# Designing a minibinder against a DUF7770 domain-containing protein from leotiomyceta

Target sequence: MNSNYEDDDFNPADLEAPVEYIHICGYKNEKNAGDEDGNPPTNHWATFLQISERESVRLDMAPGYGSDGQRGKINIASKTYVCSHNAIKALTFPLRAQATVRTIIDIINSNGRDRYNFTEEWEGCRFWMSTFISDLEGSGLVAPGSANATWDAVNLYWRYPDGSERREVKHGTFY

Starting binder: QIEFASIDEEEYEELVETLKENGLEEGIELLKPVIGEEEAQDFADENPTEQDFIDFVERLRERAQ

Computed backbone of the complex, before any changes:
Amino acid sequence: MNSNYEDDDFNPADLEAPVEYIHICGYKNEKNAGDEDGNPPTNHWATFLQISERESVRLDMAPGYGSDGQRGKINIASKTYVCSHNAIKALTFPLRAQATVRTIIDIINSNGRDRYNFTEEWEGCRFWMSTFISDLEGSGLVAPGSANATWDAVNLYWRYPDGSERREVKHGTFY
Amino acid sequence: QIEFASIDEEEYEELVETLKENGLEEGIELLKPVIGEEEAQDFADENPTEQDFIDFVERLRERAQ
């Protein structure tokens, strides 16, 4: 993988694995739980590329790199579970065409989505997720309407134990 | 197809009591047979609070309801 990936936990053999479903999972974000009048809480979102009944590859665009922590890297990891039990909200997209993990990584790289900076407040994973699903829809890998469903979901703050409210999506920057 | 794990009320009470009496590490050890060792370890690696643990096990109980 190039230098925009953290791949210590990725099994390279999984590059050739066919992807059956793409799950996007929203989580309680402990570092940005918000306060009443300051920084409102947000969810963090990660992707699970399901490659078998019991396995997935997780893609997690996260900040914390570069001199100011704004540089994002895609954390790619091979998992022995399909999707996160801890997710507050999840969407599942069946693939509409045959694709491997390599196919999806090639789309990310060819569109320059591996080159990403978060905001000064280290926000941007929701915009990245929306952009990523939009690219997959444009490539015919997920159904029409998948990008709109993703955008609608990431524009909400999903509360524990239930409920949601609108939360502006802050945009990172592709370079 | 995904089949999510769930826990019943007795399992929930055991998990919360273990957290409170023995701490977060021991509570997470009890999650391993429920959600699998790797997912439980991934949760632990995020440095959860005790409230994060309680919230998680409450979600597992709600799936059984």

Every structure and binding effect described here is computed, not measured in a laboratory.

## D42->W, D52->R and F56->H

Binder D42 salt-bridges target K79 and hydrogen-bonds to Y81. Binder D52 pairs with target K28 near E30, while binder F56 rests on target H85 and N86. Would dropping this variant mean missing a better binder?

Prediction: No, drop it; expected binding declines sharply.

No reliable complex emerges. Losing acids beside the target's lysines may contribute, but the mutations cannot be judged separately.

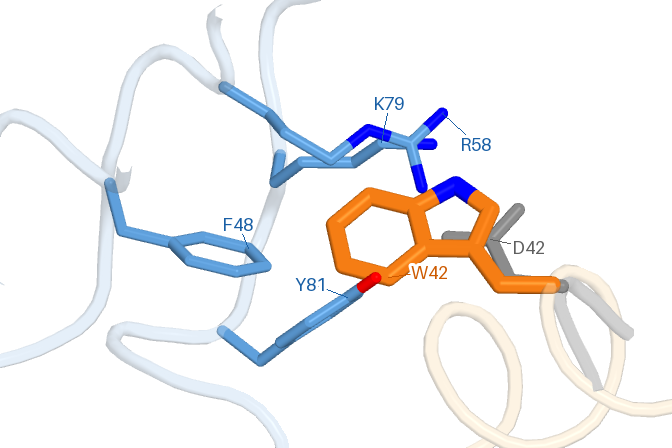
D42->W overlaid on the earlier pose near target R58, K79 and Y81, with the old side chain gray, the new orange and target residues blue. Here and below, any dashes link polar atoms that lie close in one sampled model; a bond that most other predictions lack is treated as absent in the text.

## E38->N and E39->M

In binder helix 3, E38 salt-bridges target K79 and hydrogen-bonds to T80, while its neighbor E39 hydrogen-bonds to target H85. Both touch target Y81. Would these mutations make the complex more or less stable?

Prediction: Much less stable.

The modelled binder finds no convincing placement. Both charges are gone, and methionine cannot reproduce glutamate's hydrogen bonds, which may explain why.

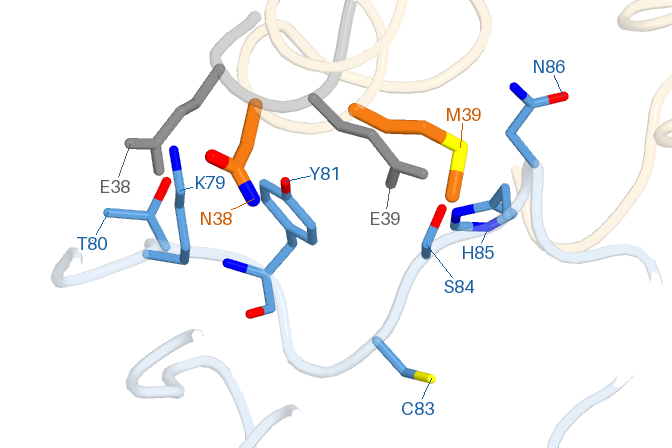
E38->N and E39->M overlaid on the earlier pose near target K79, T80, Y81 and H85.

## D55->N and F56->L

In binder helix 4, D55 pairs with target K28 and contacts Y160, while the adjacent F56 lies against target H85 and N86. Which way does affinity move?

Prediction: Steeply downward.

The computed pose is uncertain. The lost charge, the lost aromatic ring or both could be responsible.

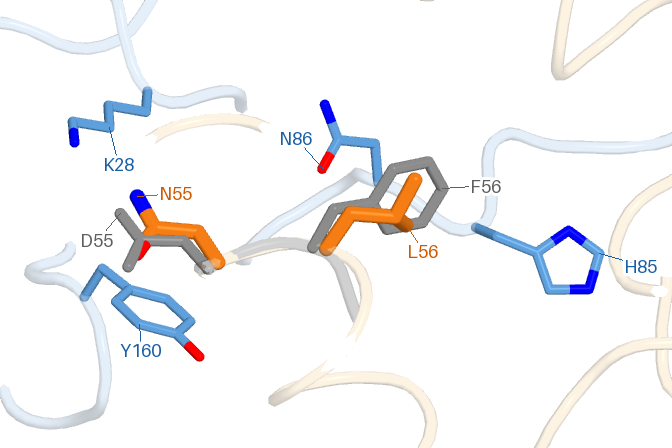
D55->N and F56->L overlaid on the earlier pose near target K28, H85, N86 and Y160.

## Q1->G, E39->Q and D55->Q

The binder's terminal Q1 grazes target Q50, its E39 holds target H85, and its D55 pairs with target K28. Can this variant out-bind the best design so far?

Prediction: No, it is expected to fall far short.

No dependable pose results. Glutamine is polar but neutral, so polarity alone may not replace these acids.

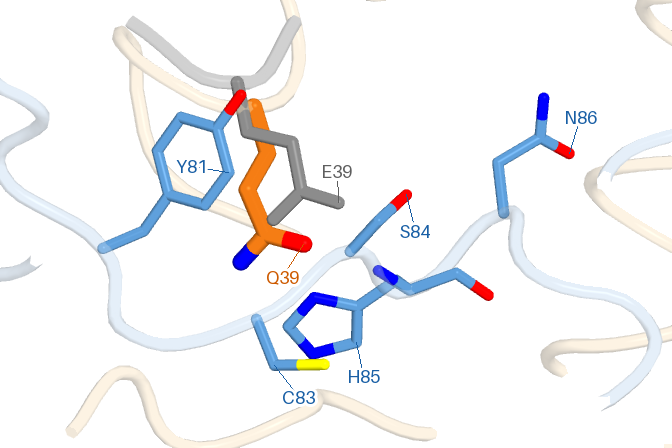
E39->Q overlaid on the earlier pose near target Y81 and H85.

## F4->L, D52->T and R59->Y

Binder loop residue F4 leans on target H85, and binder D52 pairs with target K28. Binder R59 hydrogen-bonds to target A87's backbone and touches I88 and Y160. Would skipping this variant cost us a better binder?

Prediction: No; modelled binding is far weaker.

Without a trustworthy pose, the contacts cannot show which mutation hurts.

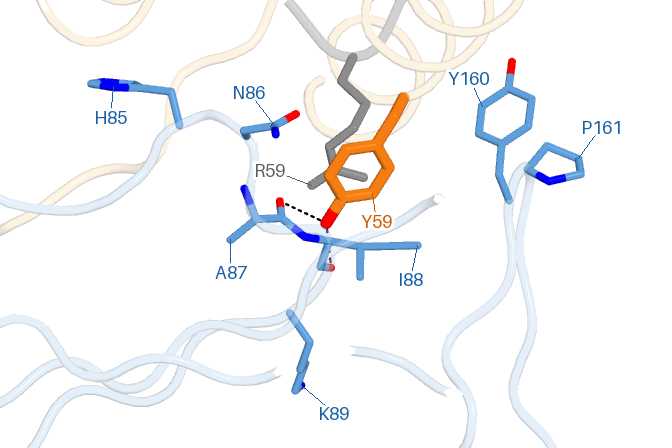
R59->Y near target A87, I88 and Y160.

## E38->D

Binder E38 lies against target K79 and Y81, salt-bridging the lysine and hydrogen-bonding to target T80. Would a shorter acid make the complex more or less stable?

Prediction: More stable, so E38->D is carried forward.

D38 keeps the same contacts, leaving the gain unexplained by them. Perhaps aspartate, being less flexible, gives up less freedom on binding.

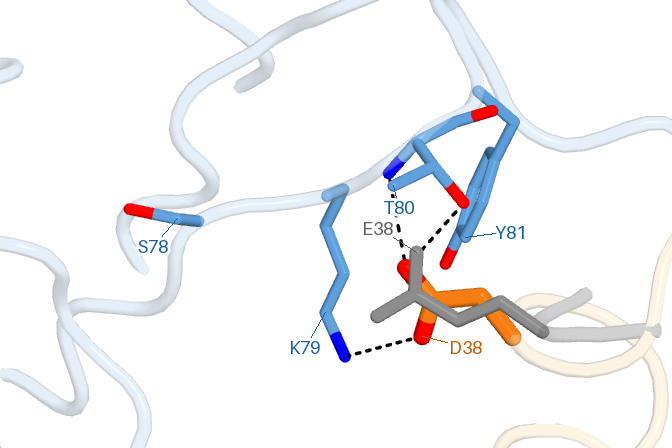
E38->D near target K79, T80 and Y81.

## D38->N

Binder D38 now supplies the charge facing target K79 and the hydrogen bonds to T80. Which direction does affinity take with a neutral amide there?

Prediction: Downward, so D38 stays.

N38 still touches target K79 and Y81 and bonds to T80's backbone, but loses the salt bridge and the bond to T80's side chain. Binder R59 also leaves target I88. Since size hardly changes, the charge probably matters.

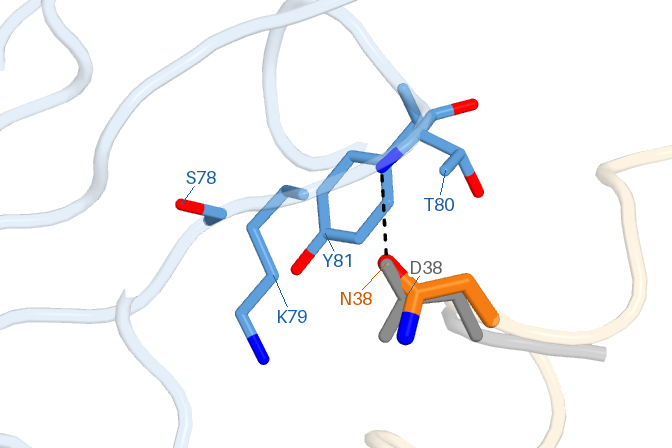
D38->N near target K79, T80 and Y81.

## D55->N and R59->M

Binder D55 pairs with target K28 and contacts Y160. Binder R59 now hydrogen-bonds to target N86 and touches I88 and Y160. Can this variant beat the best design so far?

Prediction: No, computed binding ties, and neither mutation is kept.

N55 only rests on target Y160, and M59 meets target N86 and Y160. The lost polar bonds seem dispensable, unless the mutations offset each other. This casts suspicion on F56->L in the earlier pairing with D55->N.

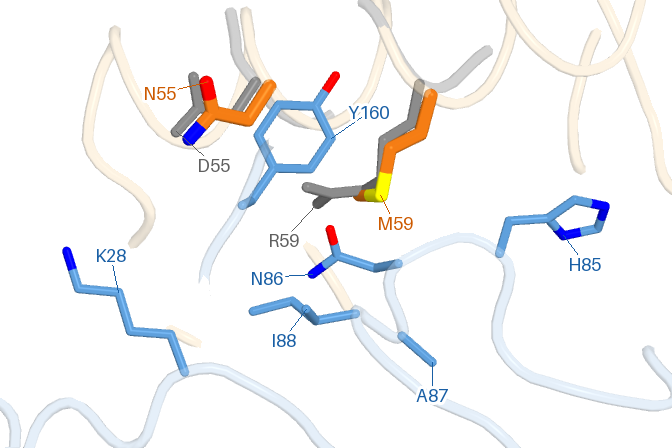
D55->N and R59->M near target K28, N86 and Y160.

## F4->W and E46->M

Binder F4 touches target H85, while E46, in binder helix 3, has no steady target partner. If we discard this variant, do we miss a better binder?

Prediction: Yes, it is expected to bind better; both mutations are kept.

W4 spreads across target C83, S84 and H85, and binder M46 reaches target Y27. Binder R59 also settles against target N86. Added nonpolar contact from either mutation could explain the gain.

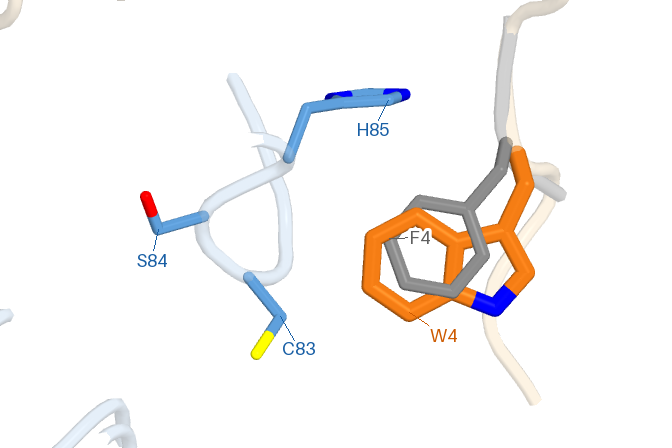
F4->W near target C83, S84 and H85.

## D38->Q, F43->Y and R59->K

Binder D38 pairs with target K79. Binder F43 and R59 both touch target N86, the arginine also hydrogen-bonding to it. Would the mutated complex be more or less stable?

Prediction: Far less stable.

No pose is credible. Losing the charge at binder position 38 is a likely contributor, given D38->N, though the other mutations may add to it.

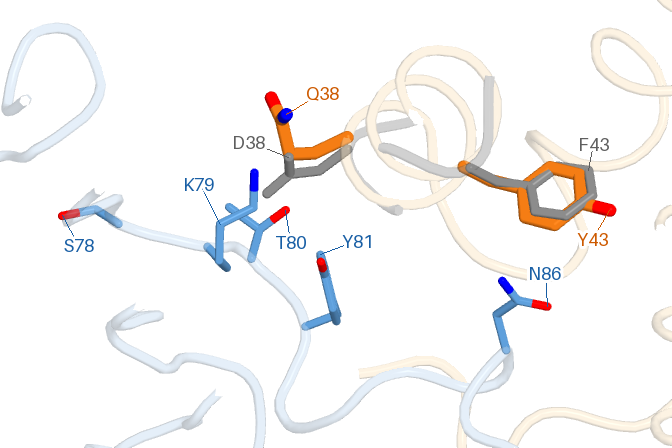
D38->Q and F43->Y overlaid on the earlier pose near target K79, T80 and N86.

## W4->H and E39->H

Binder W4 covers target C83 through H85, and binder E39 hydrogen-bonds to target H85's backbone and side chain. Where does affinity go with histidines here?

Prediction: Far downward.

The binder's placement is unresolved. Every variant replacing E39 fares badly, suggesting that this acid matters, although it never changes alone.

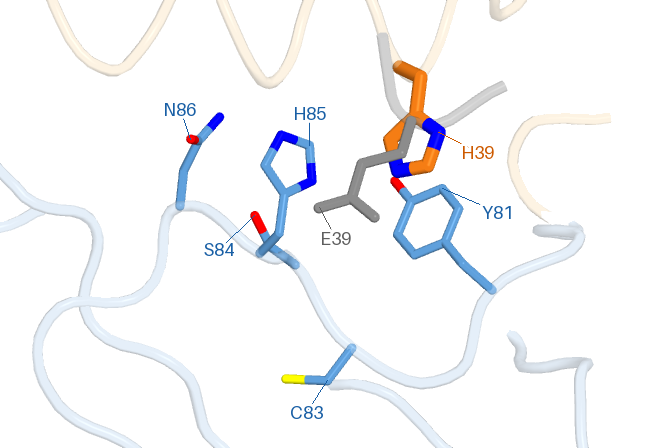
E39->H near target Y81 and H85.

## L30->S, F43->Y and R59->M

L30, in binder helix 2, makes no lasting target contact. Binder F43 touches target N86, and binder R59 engages target N86 and Y160. Can this variant out-bind the best design so far?

Prediction: Yes, in the model it can, and all three mutations are carried forward.

S30 stays off the interface, Y43 keeps touching target N86, and M59 fits against target N86, I88 and Y160. Binder D52 is again near target E30. Flexible, nonpolar methionine plausibly suits the I88 and Y160 surface, but it only tied alongside D55->N, so the credit remains uncertain.

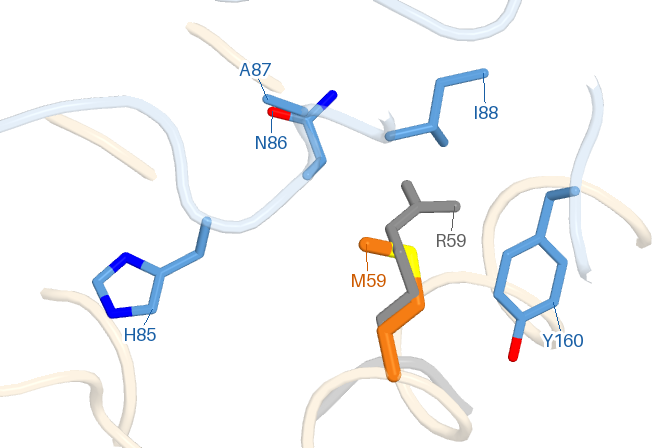
R59->M near target N86, I88 and Y160.

## D38->Y and D42->W

Binder D38 pairs with target K79, and binder D42 now salt-bridges both target R58 and K79 while bonding to Y81. Would leaving this variant out forfeit a better binder?

Prediction: No, leave it out; computed binding falls steeply.

No clear pose forms. Bulky neutral rings probably suit this positive patch poorly.

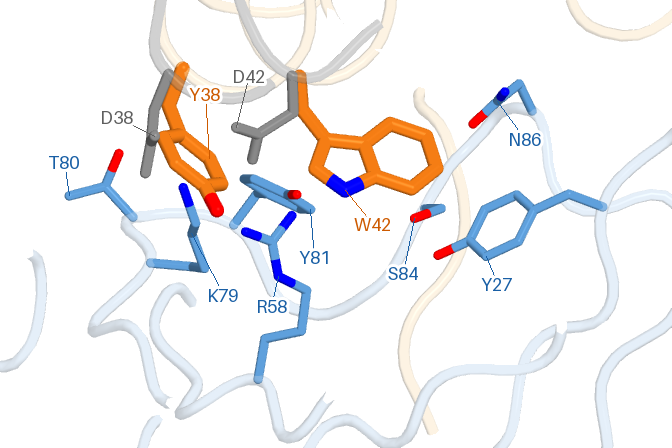
D38->Y and D42->W overlaid on the earlier pose near target R58, K79 and Y81.

## Y43->F, D52->E and D55->E

Binder Y43 rests on target N86, while binder D52 and D55 share target K28. Would removing the hydroxyl and lengthening both acids make the complex more or less stable?

Prediction: Less stable.

F43 only brushes target N86. Binder E55 keeps its salt bridge, but E52 loses its own and presses against the negative target E30. Repulsion there may outweigh new hydrogen bonds from binder E58 and R63, though no mutation is isolated.

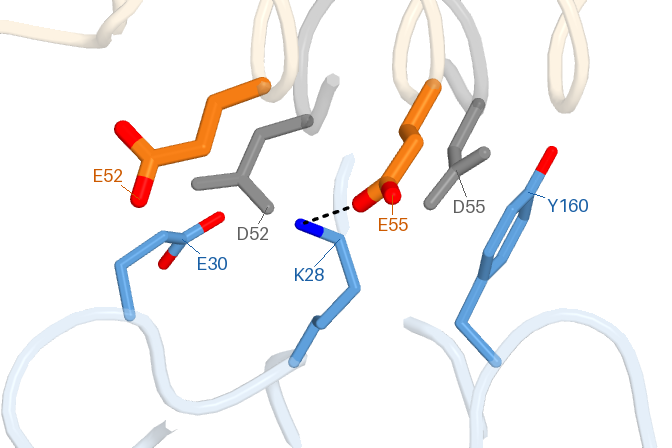
D52->E and D55->E near target K28, E30 and Y160.

## D38->Y and E58->R

Binder D38 engages target K79, T80 and Y81, while E58, in binder helix 4, skims target Y160. Which way does affinity move?

Prediction: Sharply downward.

The pose shifts, with Y38 touching only target T80 and R58 lying against target Y160. The missing salt bridge and added bulk at binder position 38 are plausible causes.

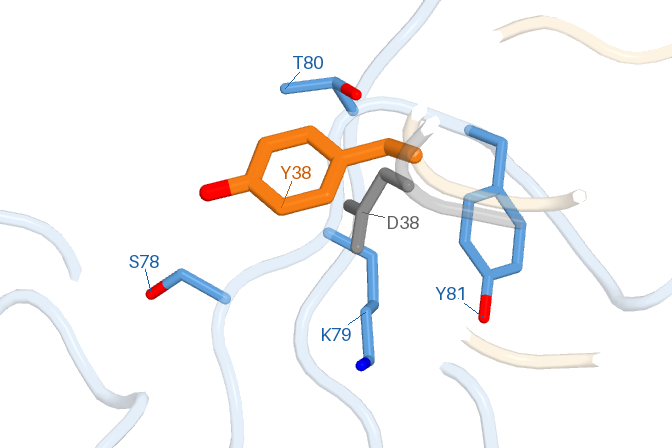
D38->Y near target K79, T80 and Y81.

## I2->L, M59->F and R63->F

Binder I2 touches target H23 and C83, binder M59 spans target N86, I88 and Y160, and binder R63 hydrogen-bonds to target H85's backbone. Can this variant surpass the best design so far?

Prediction: No, its modelled binding falls short.

L2 moves to target V82, F59 merely grazes target H85 and Y160, and F63 has no steady partner. Rigid rings may fit poorly here, and phenylalanine's side chain cannot supply arginine's hydrogen bond.

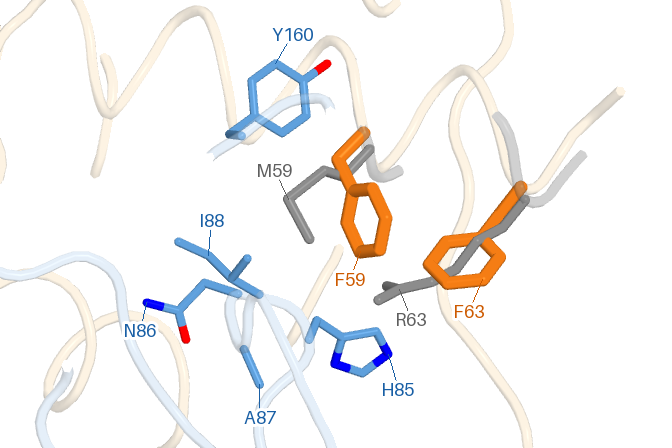
M59->F and R63->F near target H85, I88 and Y160.

## What this target wants from a binder

The best design overall carries F4->W, L30->S, E38->D, F43->Y, E46->M and R59->M. It is predicted to bind far better than the start, with a confidently modelled interface.

Final binder: QIEWASIDEEEYEELVETLKENGLEEGIESLKPVIGEDEAQDYADMNPTEQDFIDFVEMLRERAQ

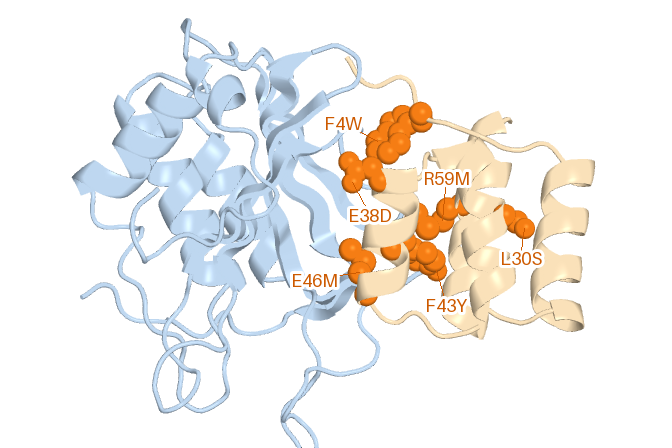
The final complex, with the target pale blue, the binder pale orange and side chains that differ from the start as orange spheres.

The predictions favor acids on binder helix 3: D38 facing target K79 and T80, D42 facing target R58 and K79, and E39 bonding to target H85. Only position 38 is tested alone, and there aspartate beats both glutamate and asparagine.

They also favor surrounding target H85 and N86 with binder aromatics W4, Y43 and F56, plus a hydrogen bond from binder R63. Methionines appear to suit binder position 46, against target Y27, and 59, against target I88 and Y160. Short acids at binder 52 and 55 meet target K28, though the charge at 55 may be optional. These preferences are inferred from combined mutations.

The predictions argue against neutral or bulky replacements for binder D38, E39 and D42, a longer acid beside target E30, and aromatic rings at binder positions 59 and 63.